Designing a minibinder against a crAss001_48 related protein

The target is a crAss001_48 related protein from Jeotgalibaca porci, possibly a single domain of it.

Target sequence: MQLNETIKLMNSDDYQDRFKAEYKQLSIRLQGLERMLYMYEMDKLSFEPKCSQELLASQALSMRTYQAILEERARIENIQLYQVG

Starting binder sequence: GEEARRRRERDERRRERAERRARRSYNYLKRRLAKLEAREDVDDREARSLAISGDNIRLLYELTRDVLASLPELDREIQELIAEVEAYLARRAQ

All structures and outcomes described here are computed predictions, not experimental measurements.

1. The first candidate changes R to E at position 6 of the binder. Predicted affinity stays about the same. Neither side chain makes a steady contact with the target, which probably explains why reversing the charge matters so little. The starting design remains the running best.

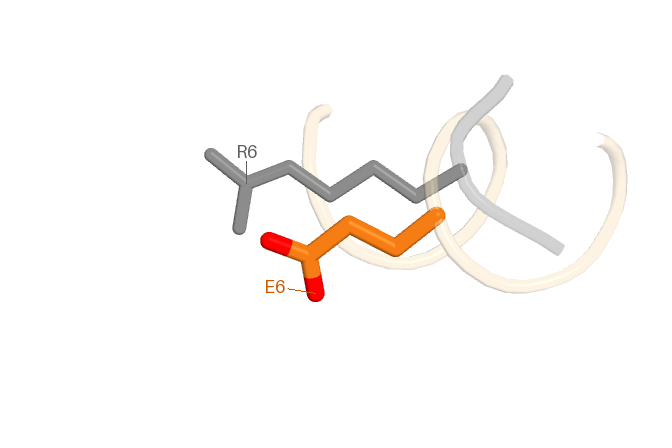
R to E at binder position 6, with the old side chain gray and the new one orange; target residues, blue in these close-ups, are too distant to appear. Only one of the repeated predictions is pictured each time, with dashes for its possible hydrogen bonds; some don't hold up in repeat predictions, and the text doesn't count them.

2. This candidate changes K to R at position 35 and L to A at position 60. Predicted affinity decreases sharply. In the running best, K35 forms a salt bridge with target E54, and L60 grazes target L61, R64, T65 and A68. The candidate has no reliably modelled placement on the target. Alanine may leave a gap, or arginine may fit the salt bridge poorly, but the effects cannot be separated.

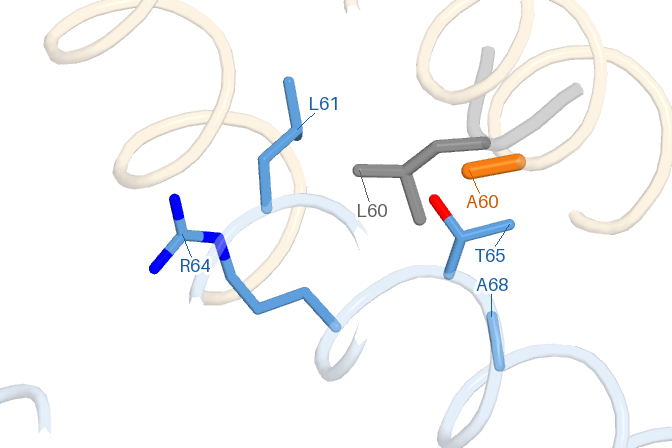
L to A at binder position 60, with target L61, R64, T65 and A68.

3. Changing Y to K at position 28 and L to Q at position 60 is predicted to be tolerated. Y28 rests against target A57, whereas K28 only brushes target E34 and R64. Q60 packs against target T65 and hydrogen-bonds to it. Binder R10, R32 and E46 also gain packing, while binder N56 loses a backbone hydrogen bond with target T65. Gains and losses may cancel, and neither change is kept.

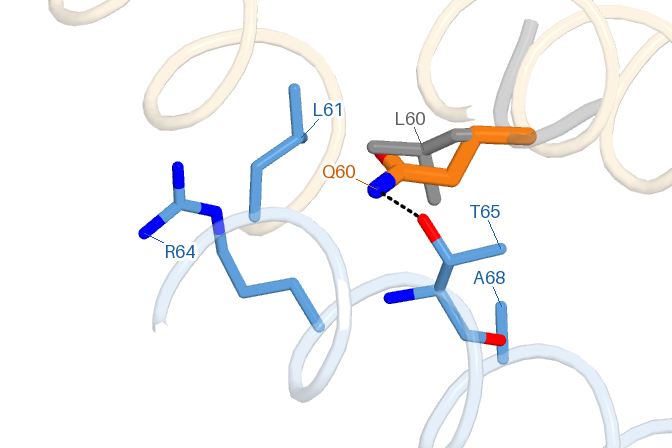
L to Q at binder position 60, with target L61, R64, T65 and A68.

4. Changing R to H at position 24 is predicted to weaken binding. R24 forms a salt bridge with target E34, and with H24 the arrangement of the complex becomes uncertain. Histidine is shorter, more rigid and usually uncharged, so it may be a poor partner for that glutamate. R24 stays.

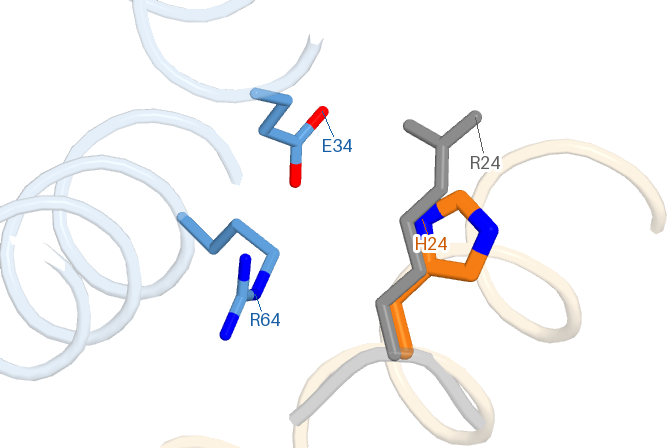
R to H at binder position 24, with target E34 and R64.

5. The next candidate changes R to L at position 13, S to H at position 53 and I to M at position 57. The combination is expected to reduce affinity. Beforehand, R13 grazes target Q83, S53 hydrogen-bonds to target S58, and I57 packs against target L61. No dependable pose emerges afterward. Crowding around target S58 and L61 is plausible, but no single change can be blamed.

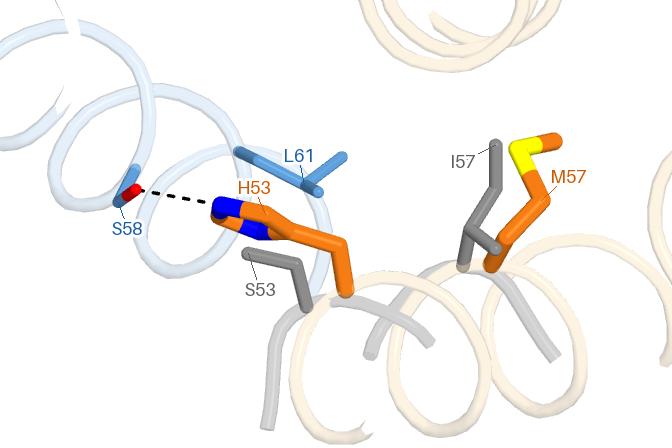
S to H at binder position 53 and I to M at position 57, with target S58 and L61.

6. With S to I at position 25, predicted affinity decreases. The small S25 hydrogen-bonds to target R64, while the I25 candidate cannot be placed with confidence. Isoleucine removes the hydroxyl and adds branched, nonpolar bulk, so this spot may simply lack room for it. S25 is retained.

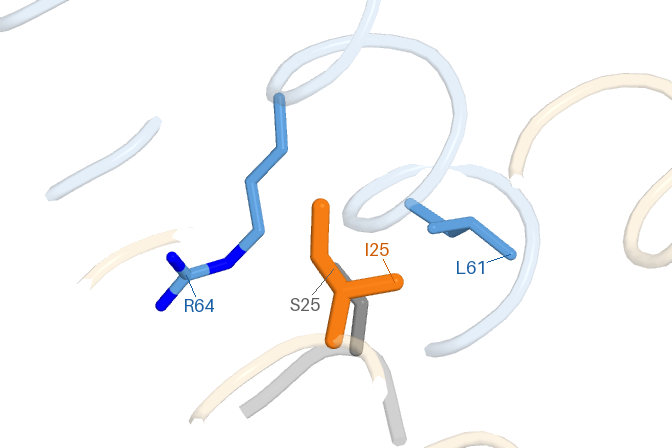
S to I at binder position 25, with target L61 and R64.

7. Changing R to T at position 10 leaves predicted affinity essentially unchanged. Both residues make only glancing contact with target Q80, which suggests that arginine's length and charge contribute little here. The running best stands.

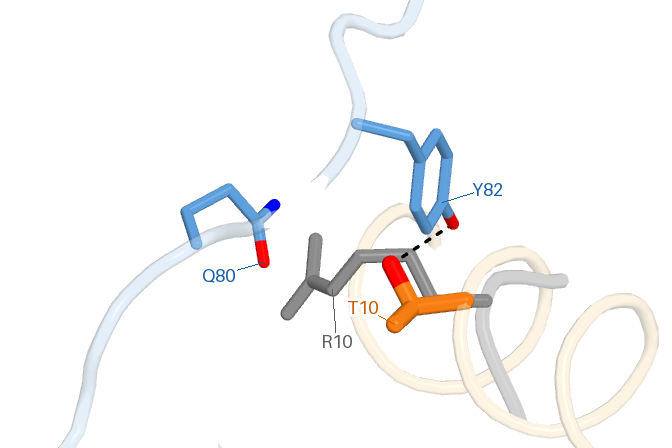
R to T at binder position 10, with target Q80 and Y82.

8. This candidate changes R to E at position 10 and S to N at position 49. The pair is predicted to be tolerated. E10 brushes target Q80 as R10 does, and N49 lightly touches target L55 in addition to the S58 that serine reaches. Binder R24 loses its salt bridge with target E34 at no evident cost, so the difficulty with H24 may involve shape as much as charge. The candidate is not adopted.

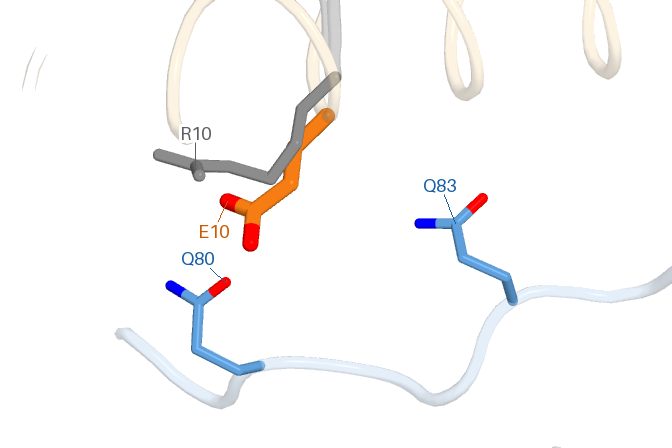
R to E at binder position 10, with target Q80 and Q83.

9. Changing R to A at position 20, N to G at position 27 and T to N at position 64 is predicted to destabilize the complex. R20 only grazes target G85, and binder N27 and T64 have no steady target partners, yet the candidate lacks a convincing pose. The contacts do not explain this. One possibility is that glycine, with its flexible backbone, loosens the binder's first helix.

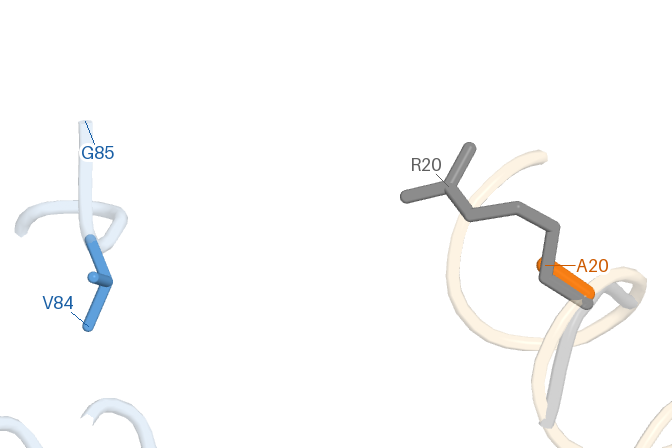
R to A at binder position 20, with target V84 and G85.

10. Changing R to V at position 21 is predicted to be damaging. R21 packs against target R64 and A68, hydrogen-bonds to target Q67 and forms a salt bridge with target E71. With V21, the binder's placement is unresolved. Valine can form neither polar interaction through its side chain and is less favorable in a helix, and either could contribute.

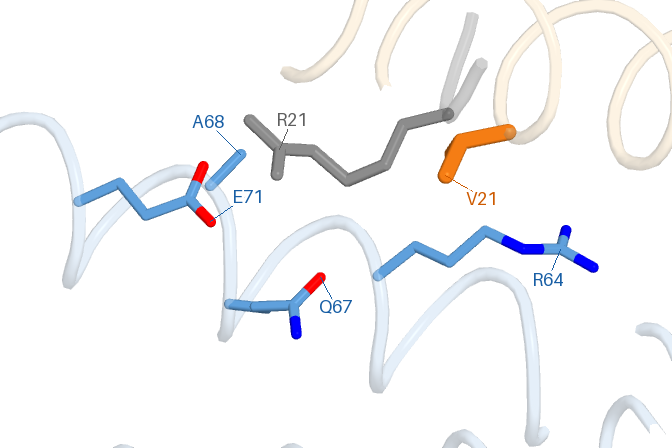
R to V at binder position 21, with target R64, Q67, A68 and E71.

11. This candidate changes R to Y at position 13 and I to W at position 57. Predicted affinity decreases. R13 lies lightly against target Q83 and I57 packs against target L61, but the new complex is too uncertain to read. Both this candidate and candidate 5 replace I57, hinting that its fit matters, although both also alter position 13. The starting design is still the running best.

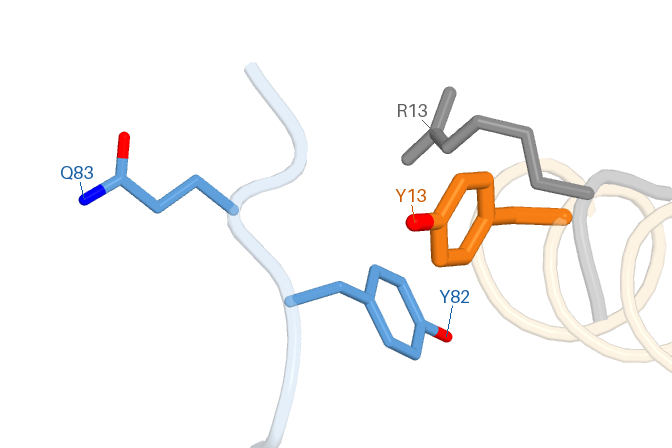
R to Y at binder position 13, with target Y82 and Q83.

12. Changing R to I at position 13 and S to N at position 49 is predicted to strengthen binding. Where R13 only skims target Q83, I13 packs against target Y82, offering a nonpolar surface to the aromatic ring. N49 remains peripheral, near target E54, L55 and S58. Binder E9 gains packing with target V84 and a hydrogen bond to the backbone of target G85, and binder R10 settles against target Q80. The gains cluster near position 13, suggesting a better fit to the target's C-terminal loop, though I13 is not tested alone. Both changes enter the running best.

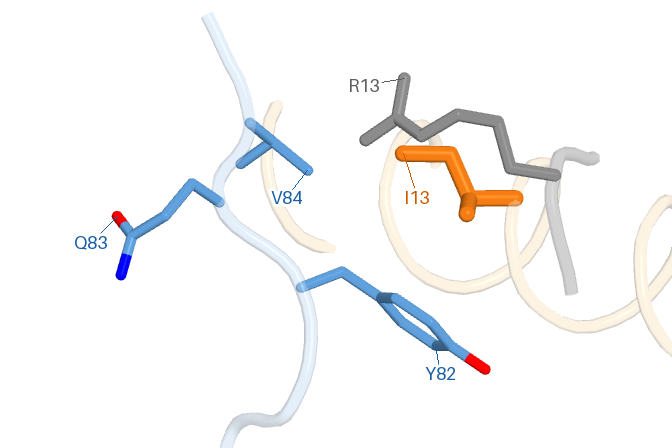
R to I at binder position 13, with target Y82, Q83 and V84.

13. With R to Q at position 10, predicted affinity holds steady. R10 now packs against target Q80 and V84 and hydrogen-bonds to Q80. Q10 keeps that packing, adds target Y82 and hydrogen-bonds to its backbone instead. Binder R14 gains packing with target Y82 and R75, but this brings it near the like charge of R75. Binder R6 loses its packing, and binder E9 and S25 lose hydrogen bonds. The exchange appears even, and R10 stays.

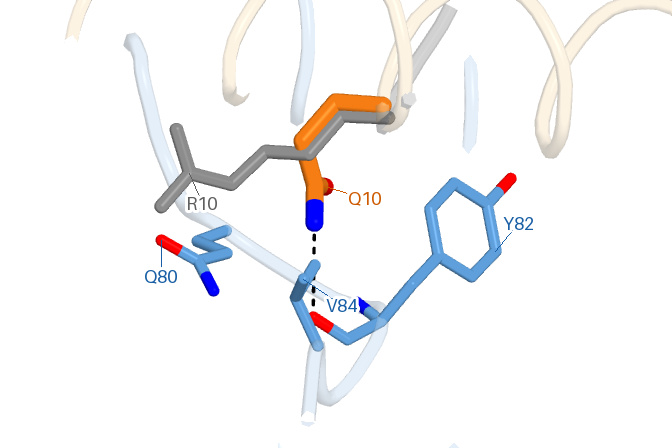
R to Q at binder position 10, with target Q80, Y82 and V84.

14. Changing I to A at position 13 and R to M at position 24 is expected to reduce affinity. A13 loses the packing of I13 against target Y82. M24 still lies against target E34 but cannot form arginine's salt bridge. Binder R6 and E9 also lose contacts with target V84 and G85, respectively, while binder Y28 gains packing with target A57. Either change could be responsible, and neither is kept.

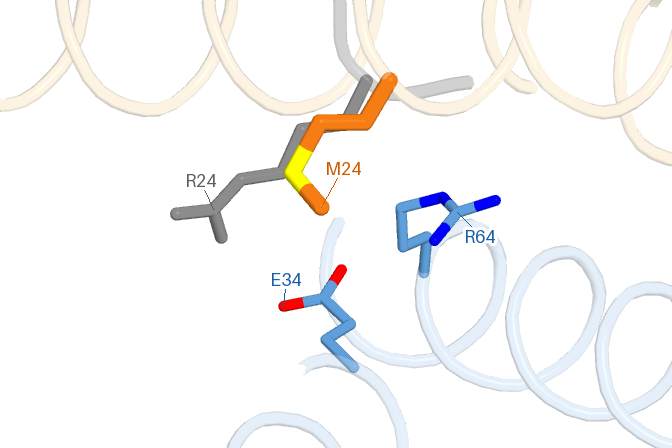
R to M at binder position 24, with target E34 and R64.

15. This candidate changes R to H at position 6, I to R at position 13 and R to K at position 21. Together they are predicted to weaken binding. H6 loses contact with target V84, and R13 loses target Y82. K21 preserves arginine's interactions except for the packing against target A68. Binder Y28 gains target A57, but binder E9 lets go of the loop and R10 loses its hydrogen bond to target Q80. As in candidate 14, removing I13 accompanies a looser hold on the loop, a likely but unproven cause.

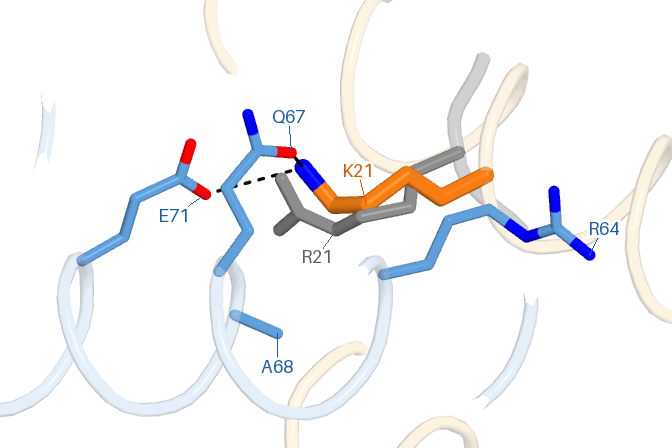
R to K at binder position 21, with target R64, Q67, A68 and E71.

16. Changing R to Q at position 21 is predicted to destabilize the complex. R21 engages target R64, Q67, A68 and E71, while Q21 yields no trustworthy pose. Glutamine can hydrogen-bond, so polarity alone seems insufficient in this setting. The lost charge or the altered reach may matter. Candidate 12 remains the running best.

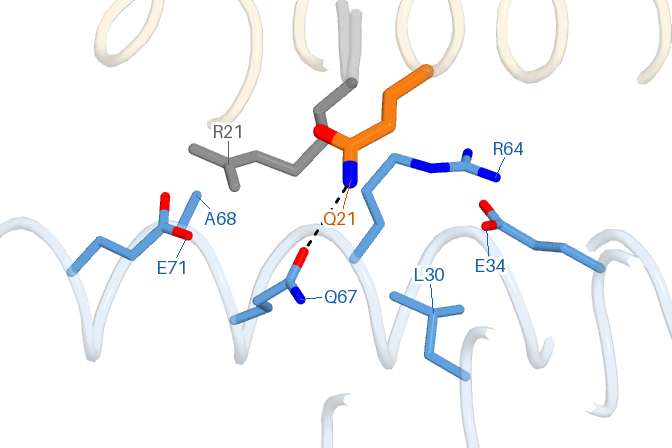
R to Q at binder position 21, with target L30, E34, R64, Q67, A68 and E71.

17. With R to Y at position 14, predicted affinity increases greatly. R14 only brushes target Y82, whereas Y14 packs against target E71. The ring probably supplies a broad, firm surface, and it removes a positive charge from the neighborhood of target R75. Binder S25 loses its hydrogen bond to target R64, suggesting that this bond is dispensable. Because this is a lone change, the gain belongs to Y14, which joins the running best.

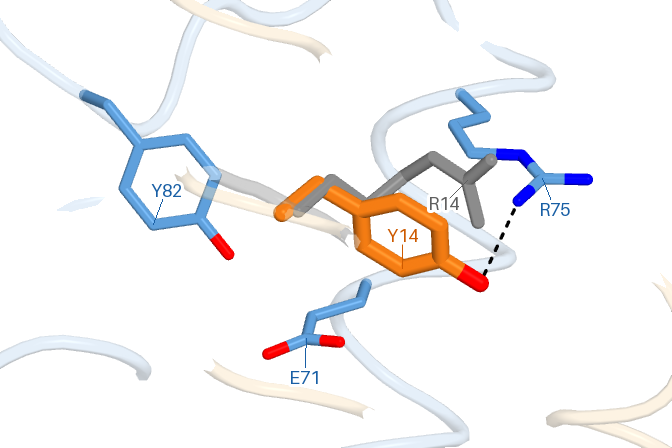
R to Y at binder position 14, with target E71, R75 and Y82.

18. This candidate changes R to N at position 21, S to D at position 53 and L to Q at position 60. The combination is expected to enhance affinity. N21 keeps the packing against target R64 and the hydrogen bond to target Q67, but gives up target A68 and the salt bridge with target E71. D53 preserves serine's hydrogen bond to target S58 and adds packing against target L61. Q60, like L60, touches the target only lightly. Binder R10 and Y14 gain packing with target Y82, while binder R17 shifts from Y82 to target Q67. Asparagine may suit position 21 better than glutamine, or Y14 and the accompanying changes may compensate for losing arginine. No change can be credited alone, and all three are kept.

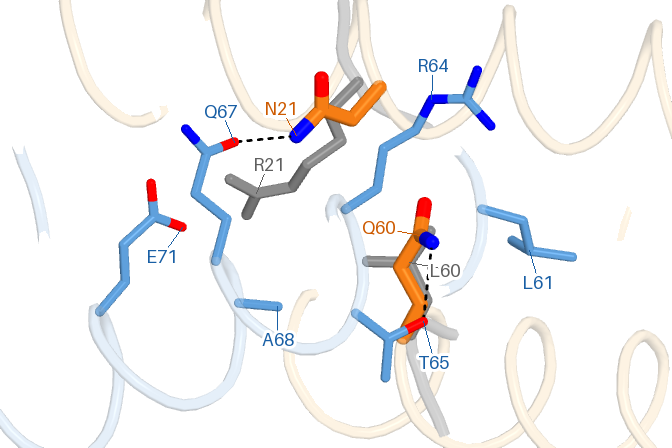
R to N at binder position 21 and L to Q at position 60, with target L61, R64, T65, Q67, A68 and E71.

Candidate 18 is the best design overall, with a confidently modelled interface and much higher predicted affinity than the start. It carries the new binder residues I13, Y14, N21, N49, D53 and Q60.

Final binder sequence: GEEARRRRERDEIYRERAERNARRSYNYLKRRLAKLEAREDVDDREARNLAIDGDNIRLQYELTRDVLASLPELDREIQELIAEVEAYLARRAQ

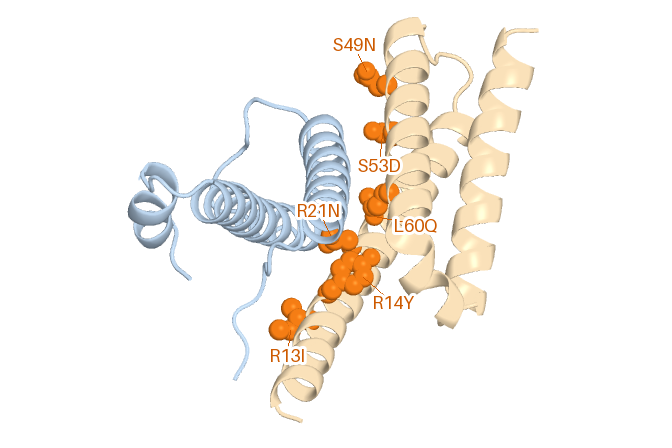
The final complex, with the target pale blue, the binder pale orange and the side chains that differ from the start as orange spheres.

The predictions favor a binder whose first helix packs closely around target E71 and the C-terminal loop. The clearest preference is tyrosine at binder position 14, against target E71 and Y82. Isoleucine at position 13 also appears to suit Y82, with binder R6, E9 and R10 covering the loop from target Q80 to G85. Position 10 accepts varied polar side chains.

Farther along that helix, the better designs have R or N at position 21, reaching target R64 and Q67. They retain a small serine at position 25, arginine at position 24 against target E34, and lysine at position 35 paired with target E54, with binder Y28 and R32 packing nearby. On the second helix, polar D53 and N56 hydrogen-bond to target S58, S62 and T65, while nonpolar L59 and L63 cover target T65, A68, I69 and E72. These last three binder positions are never varied, so their importance is inferred from contacts alone.

The predictions disfavor V or Q at binder position 21, H at position 24 and I at position 25, each tested singly. Evidence from combined changes also argues for caution in replacing I13 or I57, putting glycine at position 27, and especially pairing R35 with A60.